# Designing a minibinder against a YugN-like protein

The target is a YugN-like family protein from Bacillales.

Target sequence: MKIENTGFENERVELSRLTDIMEDLGFDLAGQWDYERVTFDRKFETKEGTFYLRLQGYAVEGDIGGSHAIINLMTPLLGKHYYPHGVEYGEGETFPSNIVSTSTSLLKQAKERMDSIK

Starting binder sequence: QLSDEEIYREFFRRLEREFRRTGDLRAAKISAYSFLETHPGFDPSKPPKSEEVKREYRRAMRRIKRMKERRARQ

Predicted structure:
Amino acid sequence: MKIENTGFENERVELSRLTDIMEDLGFDLAGQWDYERVTFDRKFETKEGTFYLRLQGYAVEGDIGGSHAIINLMTPLLGKHYYPHGVEYGEGETFPSNIVSTSTSLLKQAKERMDSIK
Amino acid sequence: QLSDEEIYREFFRRLEREFRRTGDLRAAKISAYSFLETHPGFDPSKPPKSEEVKREYRRAMRRIKRMKERRARQ
Repeated sequence: MKIENTGFENERVELSRLTDIMEDLGFDLAGQWDYERVTFDRKFETKEGTFYLRLQGYAVEGDIGGSHAIINLMTPLLGKHYYPHGVEYGEGETFPSNIVSTSTSLLKQAKERMDSIK
Repeated sequence: QLSDEEIYREFFRRLEREFRRTGDLRAAKISAYSFLETHPGFDPSKPPKSEEVKREYRRAMRRIKRMKERRARQ
């Protein structure tokens, strides 16, 4: 599920600052398979299932393996984990209302922090 | 309608084509990633399953890197 109207799409931020902000909000930096993309995941373990709030981005200056990178952010995603198949981020999934509202609040806090360092 | 591998191939083509045309890597990336955003079920953090598509990606990225380095020396 896309979480639209968060102000993240095409927002630019330096990687180390982005990482600090996202980790402070409980996101983990996922592994990379190239030197360009970053993915931050926030896990929610609930009685209704395991859910992930995902923020992805890509380097527009520098690269992820270097000392400096400017990241352009993509639209955040909310997904449900289906053991053992993985996380489904596509349309047609339903999510508990508290997971949706918590995810929106986390994204708002992240955006406010990114705006404060400009 | 497109498979994940077809989406990756189109992404690489768009990225390289736009960079060749403009010389602006940032603009080329924005164009290519905007194409990916049209496929909300597509997960760009996962590598292509096909070794051929992975090899195509690596070749495209090496060509872009060489072109960027040449432009920086001019």

All structures and binding effects described here are computed predictions, not measurements.

## Tyrosines on helices 1 and 2

The first variant changes the binder's tyrosine 33 to methionine, and the binder ends up with far weaker predicted binding. From helix 2, Tyr33 hydrogen-bonds to the target's Glu36 and Arg37 and packs against both, as well as Tyr58 and Met74. Methionine has neither the ring nor the hydroxyl, which probably explains why the variant cannot be placed reliably. The starting design remains the incumbent, the best design so far.

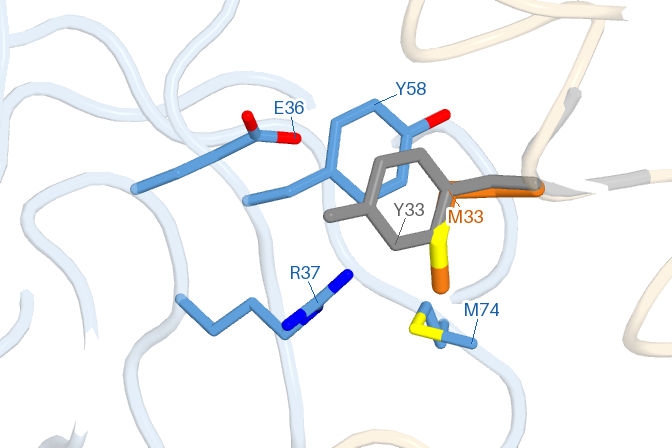
Tyrosine 33 to methionine, laid onto the earlier pose beside target Glu36, Arg37, Tyr58 and Met74, with the old side chain gray, the new one orange and target residues blue. Each close-up shows one of several predicted models, with close polar atoms joined by dashes; a bond that most other predictions lack is treated as absent in the text.

Introduced into the incumbent, tyrosine 8 to alanine produces a predicted loss in binding. Tyr8, on helix 1, rests against the target's Trp33. A methyl group presumably covers too little of that broad indole ring, and the variant's docking becomes uncertain.

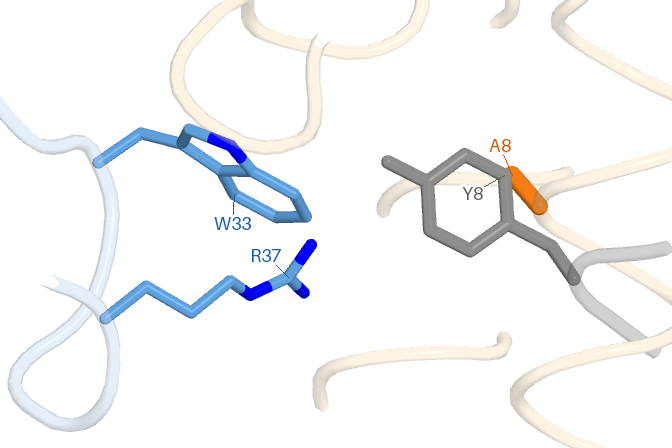
Tyrosine 8 to alanine, with target Trp33 and Arg37.

## Charge in the loop and helix 2

What aspartate 43 to lysine does to predicted binding is weaken it sharply. This loop aspartate forms a salt bridge with the target's Arg54 and a hydrogen bond with its Gln56. No dependable pose emerges with lysine, plausibly because the charge reversal turns attraction to the arginine into repulsion.

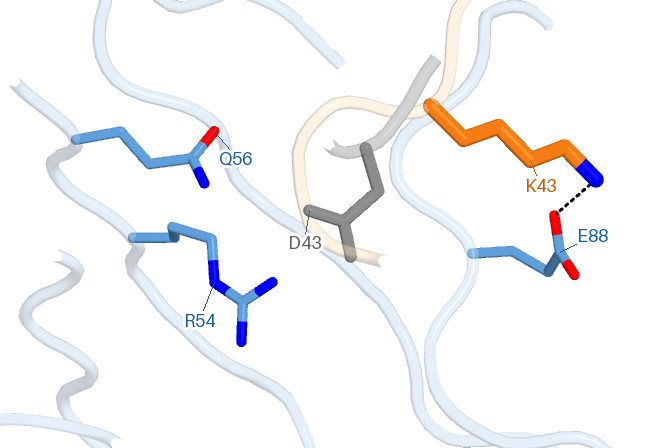
Aspartate 43 to lysine, with target Arg54, Gln56 and Glu88.

Modelled binding strength for the glutamate 37 to lysine variant seems lower than for the incumbent. Glu37, on helix 2, packs on the target's Met74, hydrogen-bonds to Thr75 and makes a backbone hydrogen bond with Lys2. It also lies near the target's Glu9, so a positive charge looks attractive. Yet the variant has no clear binding position, suggesting that the existing contacts matter more than relieving that repulsion.

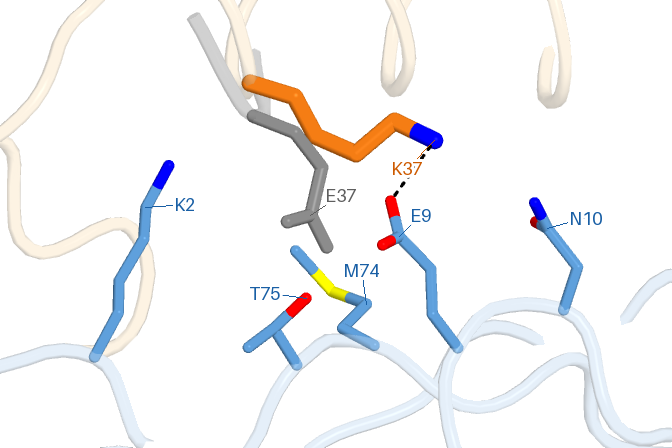
Glutamate 37 to lysine, with target Lys2, Glu9, Asn10, Met74 and Thr75.

Next comes lysine 46 to alanine. This binder is expected to bind about as strongly as the incumbent. The loop lysine only grazes the target's Trp33, and alanine only grazes its Arg37, so there appears to be little to lose.

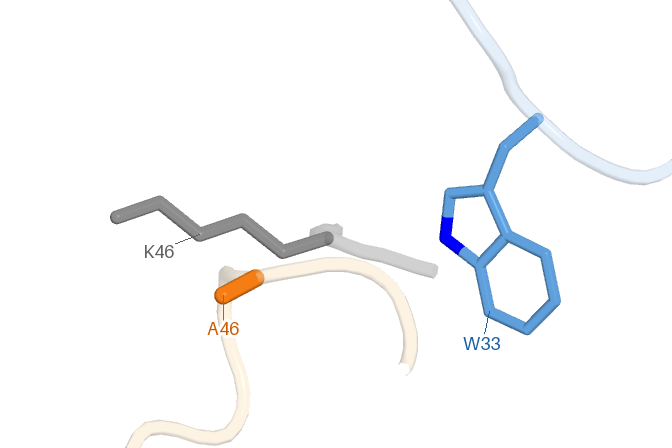
Lysine 46 to alanine, with target Trp33.

For isoleucine 30 to glutamate, predicted affinity declines from the incumbent. Ile30, on helix 2, makes only faint contact with the target's Asn10, Arg12, Tyr58 and Asn72, yet glutamate leaves the pose unresolved. Even a lightly contacting position may be too sheltered for a charge, which is costly to strip of water.

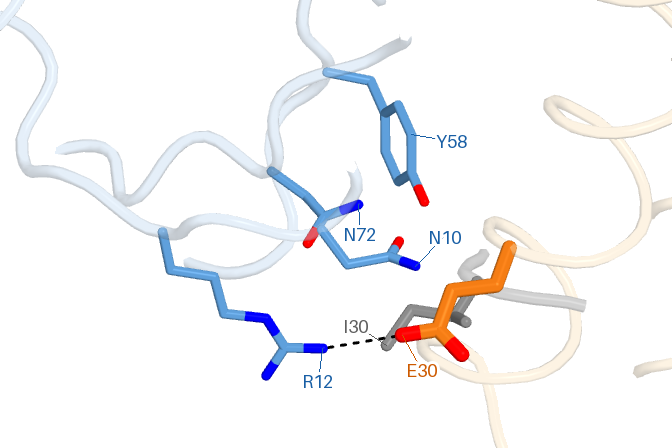
Isoleucine 30 to glutamate, with target Asn10, Arg12, Tyr58 and Asn72.

## The loop at positions 44 and 45

With proline 44 to phenylalanine, the binder ends up binding better in the prediction. Proline merely brushes the target's Trp33, Arg37, Gln56 and Met74. Phenylalanine packs against the last three and makes backbone hydrogen bonds with Trp33 and Arg37, although the binder's Ser45 loses its hydrogen bond to target Arg54. The larger hydrophobic side chain probably fills space that proline leaves empty. This variant becomes the incumbent.

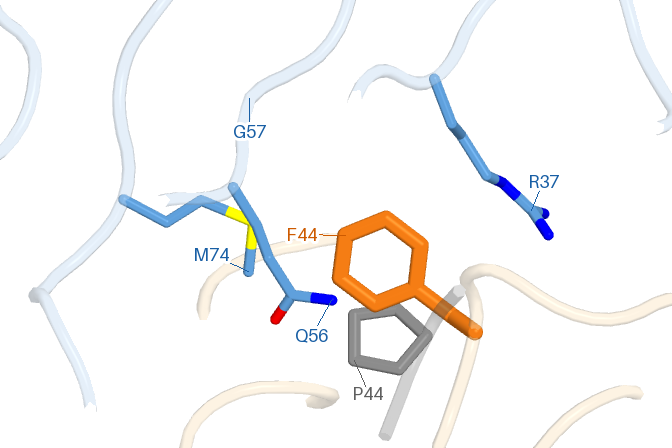
Proline 44 to phenylalanine, with target Arg37, Gln56, Gly57 and Met74.

Placed in this new incumbent, serine 45 to glutamate produces a loss in computed binding. Serine sits against the target's Thr39. Glutamate trades that contact for a backbone hydrogen bond with Trp33, while the binder's Phe44 loses its backbone bond to target Arg37. A long, charged side chain may fit poorly here, so serine stays.

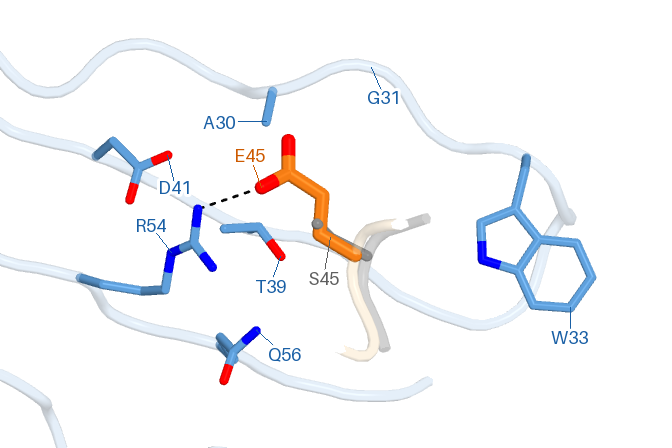
Serine 45 to glutamate, with target Ala30, Gly31, Trp33, Thr39, Asp41, Arg54 and Gln56.

## Along helices 2 and 3

Changing lysine 29 to arginine weakens predicted binding. Lys29, on helix 2, forms a salt bridge with the target's Glu36, packs on Tyr58 and hydrogen-bonds to the backbone of Ala59. Arginine keeps all three and adds packing on Glu36, though the backbone bond from binder Phe44 to target Arg37 disappears. These contacts do not clearly explain the decline, and a conservative substitution is evidently not always a neutral one.

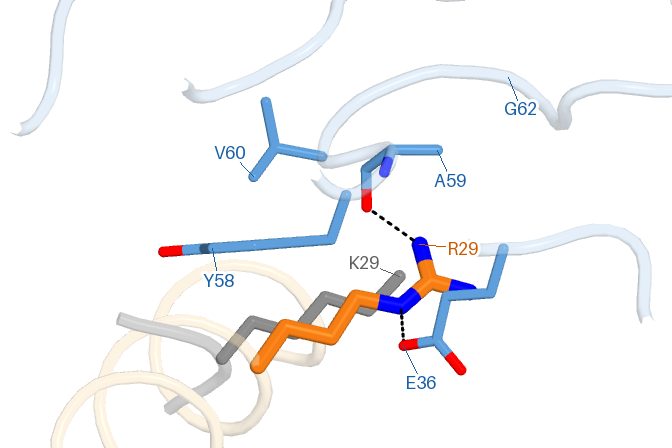
Lysine 29 to arginine, with target Glu36, Tyr58, Ala59, Val60 and Gly62.

Predicted binding strength for the isoleucine 30 to methionine variant seems level with the incumbent. Methionine packs on the target's Asn10, where isoleucine only skims Asn10, Tyr58 and Asn72. Unlike glutamate, this uncharged replacement is tolerated, but it brings no advantage and is not kept.

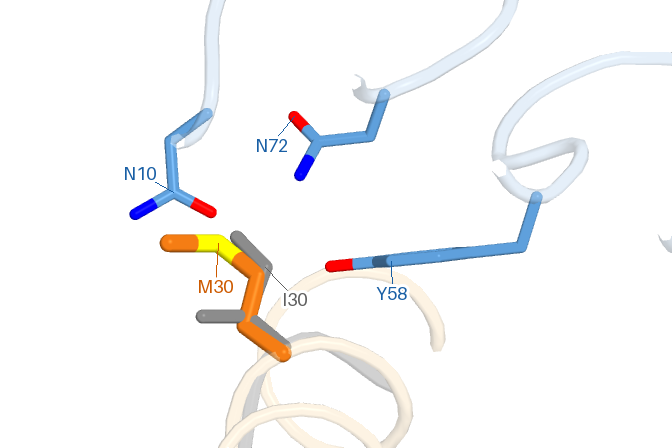
Isoleucine 30 to methionine, with target Asn10, Tyr58 and Asn72.

The following variant takes methionine 61 to asparagine. It is modelled to bind about as well as the incumbent. Met61, on helix 3, has a marginal contact with the target's Glu36, and asparagine has no lasting contact at all. The position seems to contribute little.

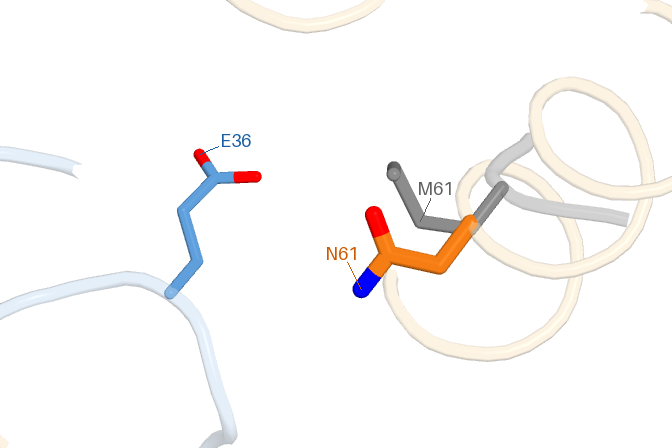
Methionine 61 to asparagine, with target Glu36.

## The loop and helix 3 near the target's Trp33

For lysine 46 to phenylalanine, expected affinity shows no real departure from the incumbent. Lys46 now makes a backbone hydrogen bond with the target's Trp33, whereas phenylalanine hardly reaches that residue. Elsewhere, binder Lys29 gains packing on target Glu36, Ser45 leaves target Thr39, and Phe44 loses its backbone bond to target Arg37. As with alanine, the side chain at 46 seems unimportant.

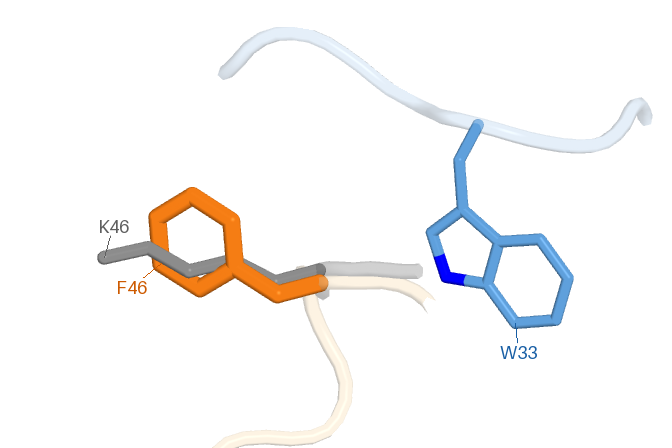
Lysine 46 to phenylalanine, with target Trp33.

As for phenylalanine 44 to leucine, the binder is predicted to bind about as well as before. Leucine retains the packing on the target's Gln56 and Met74 but gives up the packing on Arg37 and both backbone hydrogen bonds. This suggests that hydrophobic bulk is what counts here, aromatic or not. Phe44 stays in the incumbent.

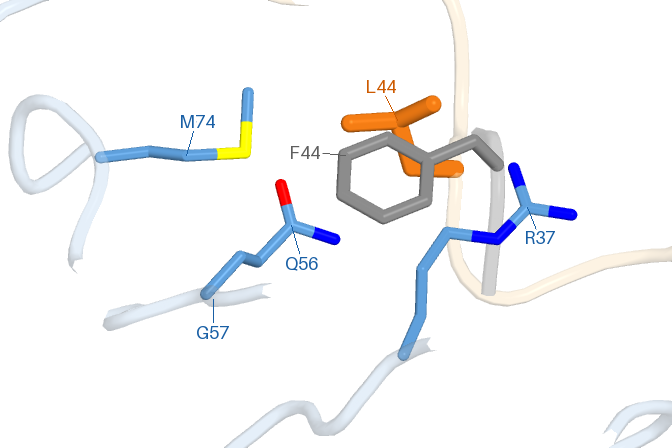
Phenylalanine 44 to leucine, with target Arg37, Gln56, Gly57 and Met74.

Introducing proline 47 to isoleucine produces a loss in modelled binding. Both residues pack on the target's Trp33, and the variant even adds contacts: binder Tyr8 hydrogen-bonds to and packs on target Arg37, and binder Pro40 meets target Lys2. The contacts therefore do not account for the loss. Proline's rigid backbone may help hold the loop in shape.

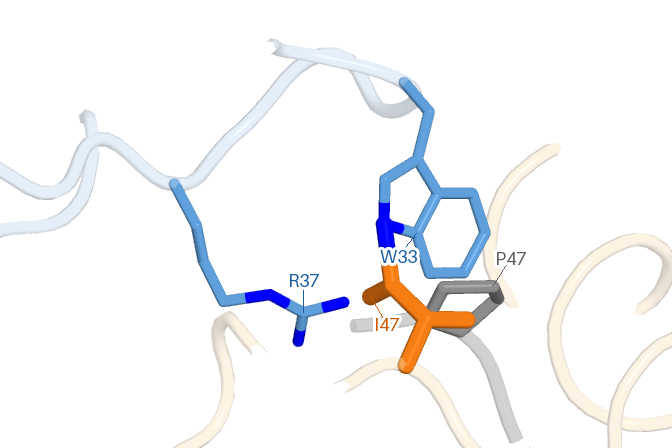
Proline 47 to isoleucine, with target Trp33 and Arg37.

The effect of lysine 54 to leucine on predicted binding is to strengthen it. The binder's Lys54, on helix 3, has no persistent contact with the target, but leucine packs on the target's Trp33, probably extending the nonpolar cover around the indole. The backbone bond from binder Phe44 to target Arg37 is lost again, so its loss alone is unlikely to explain the earlier declines. This variant, carrying Phe44 and Leu54, becomes the incumbent.

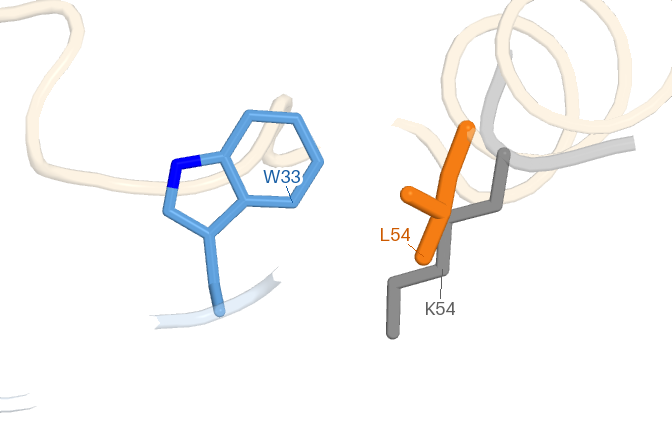
Lysine 54 to leucine, with target Trp33.

## Nonpolar and aromatic side chains on helices 1 and 2

Computed binding strength for the isoleucine 30 to valine variant seems on a par with the incumbent. Valine keeps light contact with the target's Asn10 and Tyr58 and drops the one with Asn72. Position 30 apparently accepts nonpolar side chains of several sizes, and isoleucine is retained.

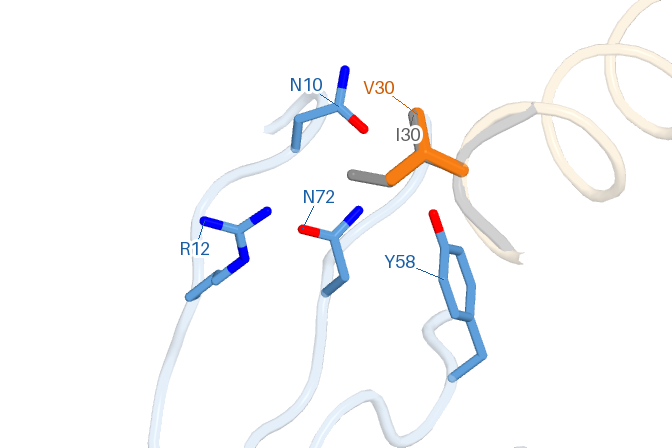
Isoleucine 30 to valine, with target Asn10, Arg12, Tyr58 and Asn72.

Consider now tyrosine 8 to phenylalanine. This binder is predicted to bind far more strongly than the incumbent. Either ring packs on the target's Trp33, and the only other change is that binder Arg26 stops packing on target Arg12, so the contacts do not explain so large a gain. Taken with the alanine variant, the result suggests that the ring is useful while the hydroxyl is a burden, perhaps because it is partly buried without a steady partner. Phe8 joins the incumbent.

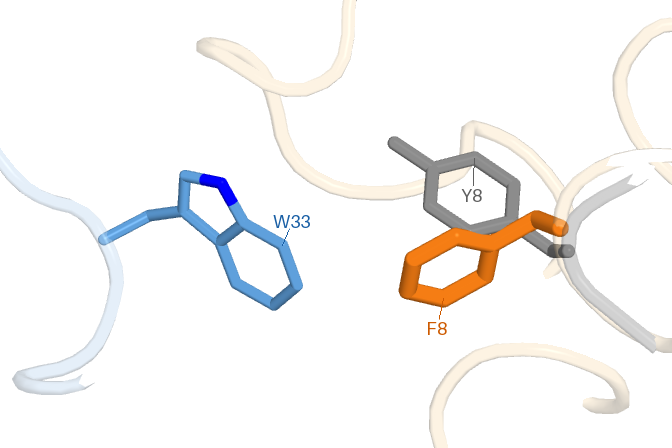
Tyrosine 8 to phenylalanine, with target Trp33.

For tyrosine 33 to phenylalanine, predicted affinity falls below the incumbent's. The ring still packs on the target's Tyr58 and Met74, but both the hydrogen bond and the packing with Arg37 are gone. New packing of binder Arg26 on target Arg12, and of binder Ile30 on target Tyr58, does not compensate. This hydroxyl has a partner, which likely explains why removing it has the opposite effect from position 8. Tyr33 stays.

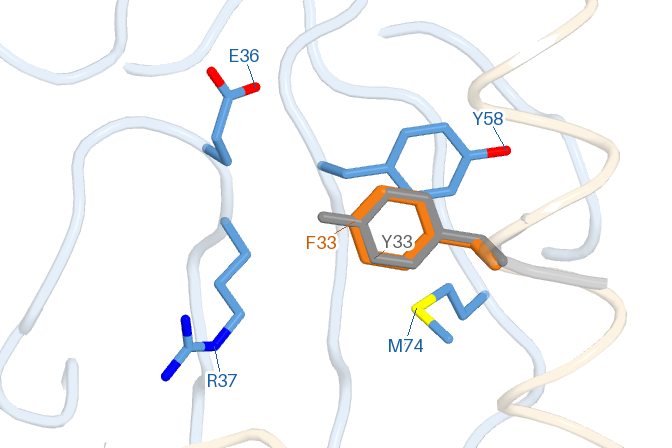
Tyrosine 33 to phenylalanine, with target Glu36, Arg37, Tyr58 and Met74.

## What the target wants from a binder

The best design carries three substitutions: proline 44 to phenylalanine, lysine 54 to leucine and tyrosine 8 to phenylalanine. Its interface is modelled with confidence, and its predicted binding is far better than that of the starting design.

Final binder sequence: QLSDEEIFREFFRRLEREFRRTGDLRAAKISAYSFLETHPGFDFSKPPKSEEVLREYRRAMRRIKRMKERRARQ

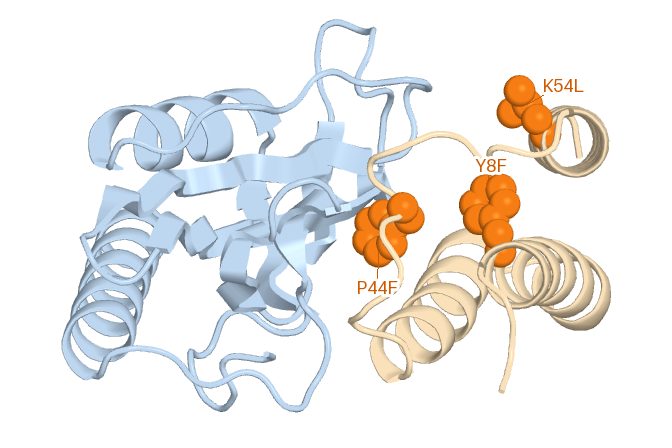
The whole final complex, with the target pale blue, the binder pale orange and the side chains that differ from the start as orange spheres.

The predictions favor a largely nonpolar cluster around the target's Trp33, built from the binder's Phe8, Pro47, Leu54, Pro48 and Tyr57, although the last two were never varied. They also favor a bulky hydrophobic residue at binder position 44, phenylalanine or leucine, against the target's Gln56 and Met74.

Among polar contacts, they favor tyrosine at binder position 33 for the target's Arg37, aspartate at 43 for its Arg54, glutamate at 37 for its Thr75, and lysine at 29 for its Glu36. Binder position 30 accepts isoleucine, methionine or valine, while 46 and 61 tolerate the substitutions tried.

The predictions argue against reversing the binder's charge at 37 or 43, placing glutamate at 30 or 45, or using arginine at 29 or isoleucine at 47. They also disfavor removing the ring at 8 or 33. A hydroxyl on that ring is favored at 33, where it has a hydrogen-bond partner, and is best avoided at 8.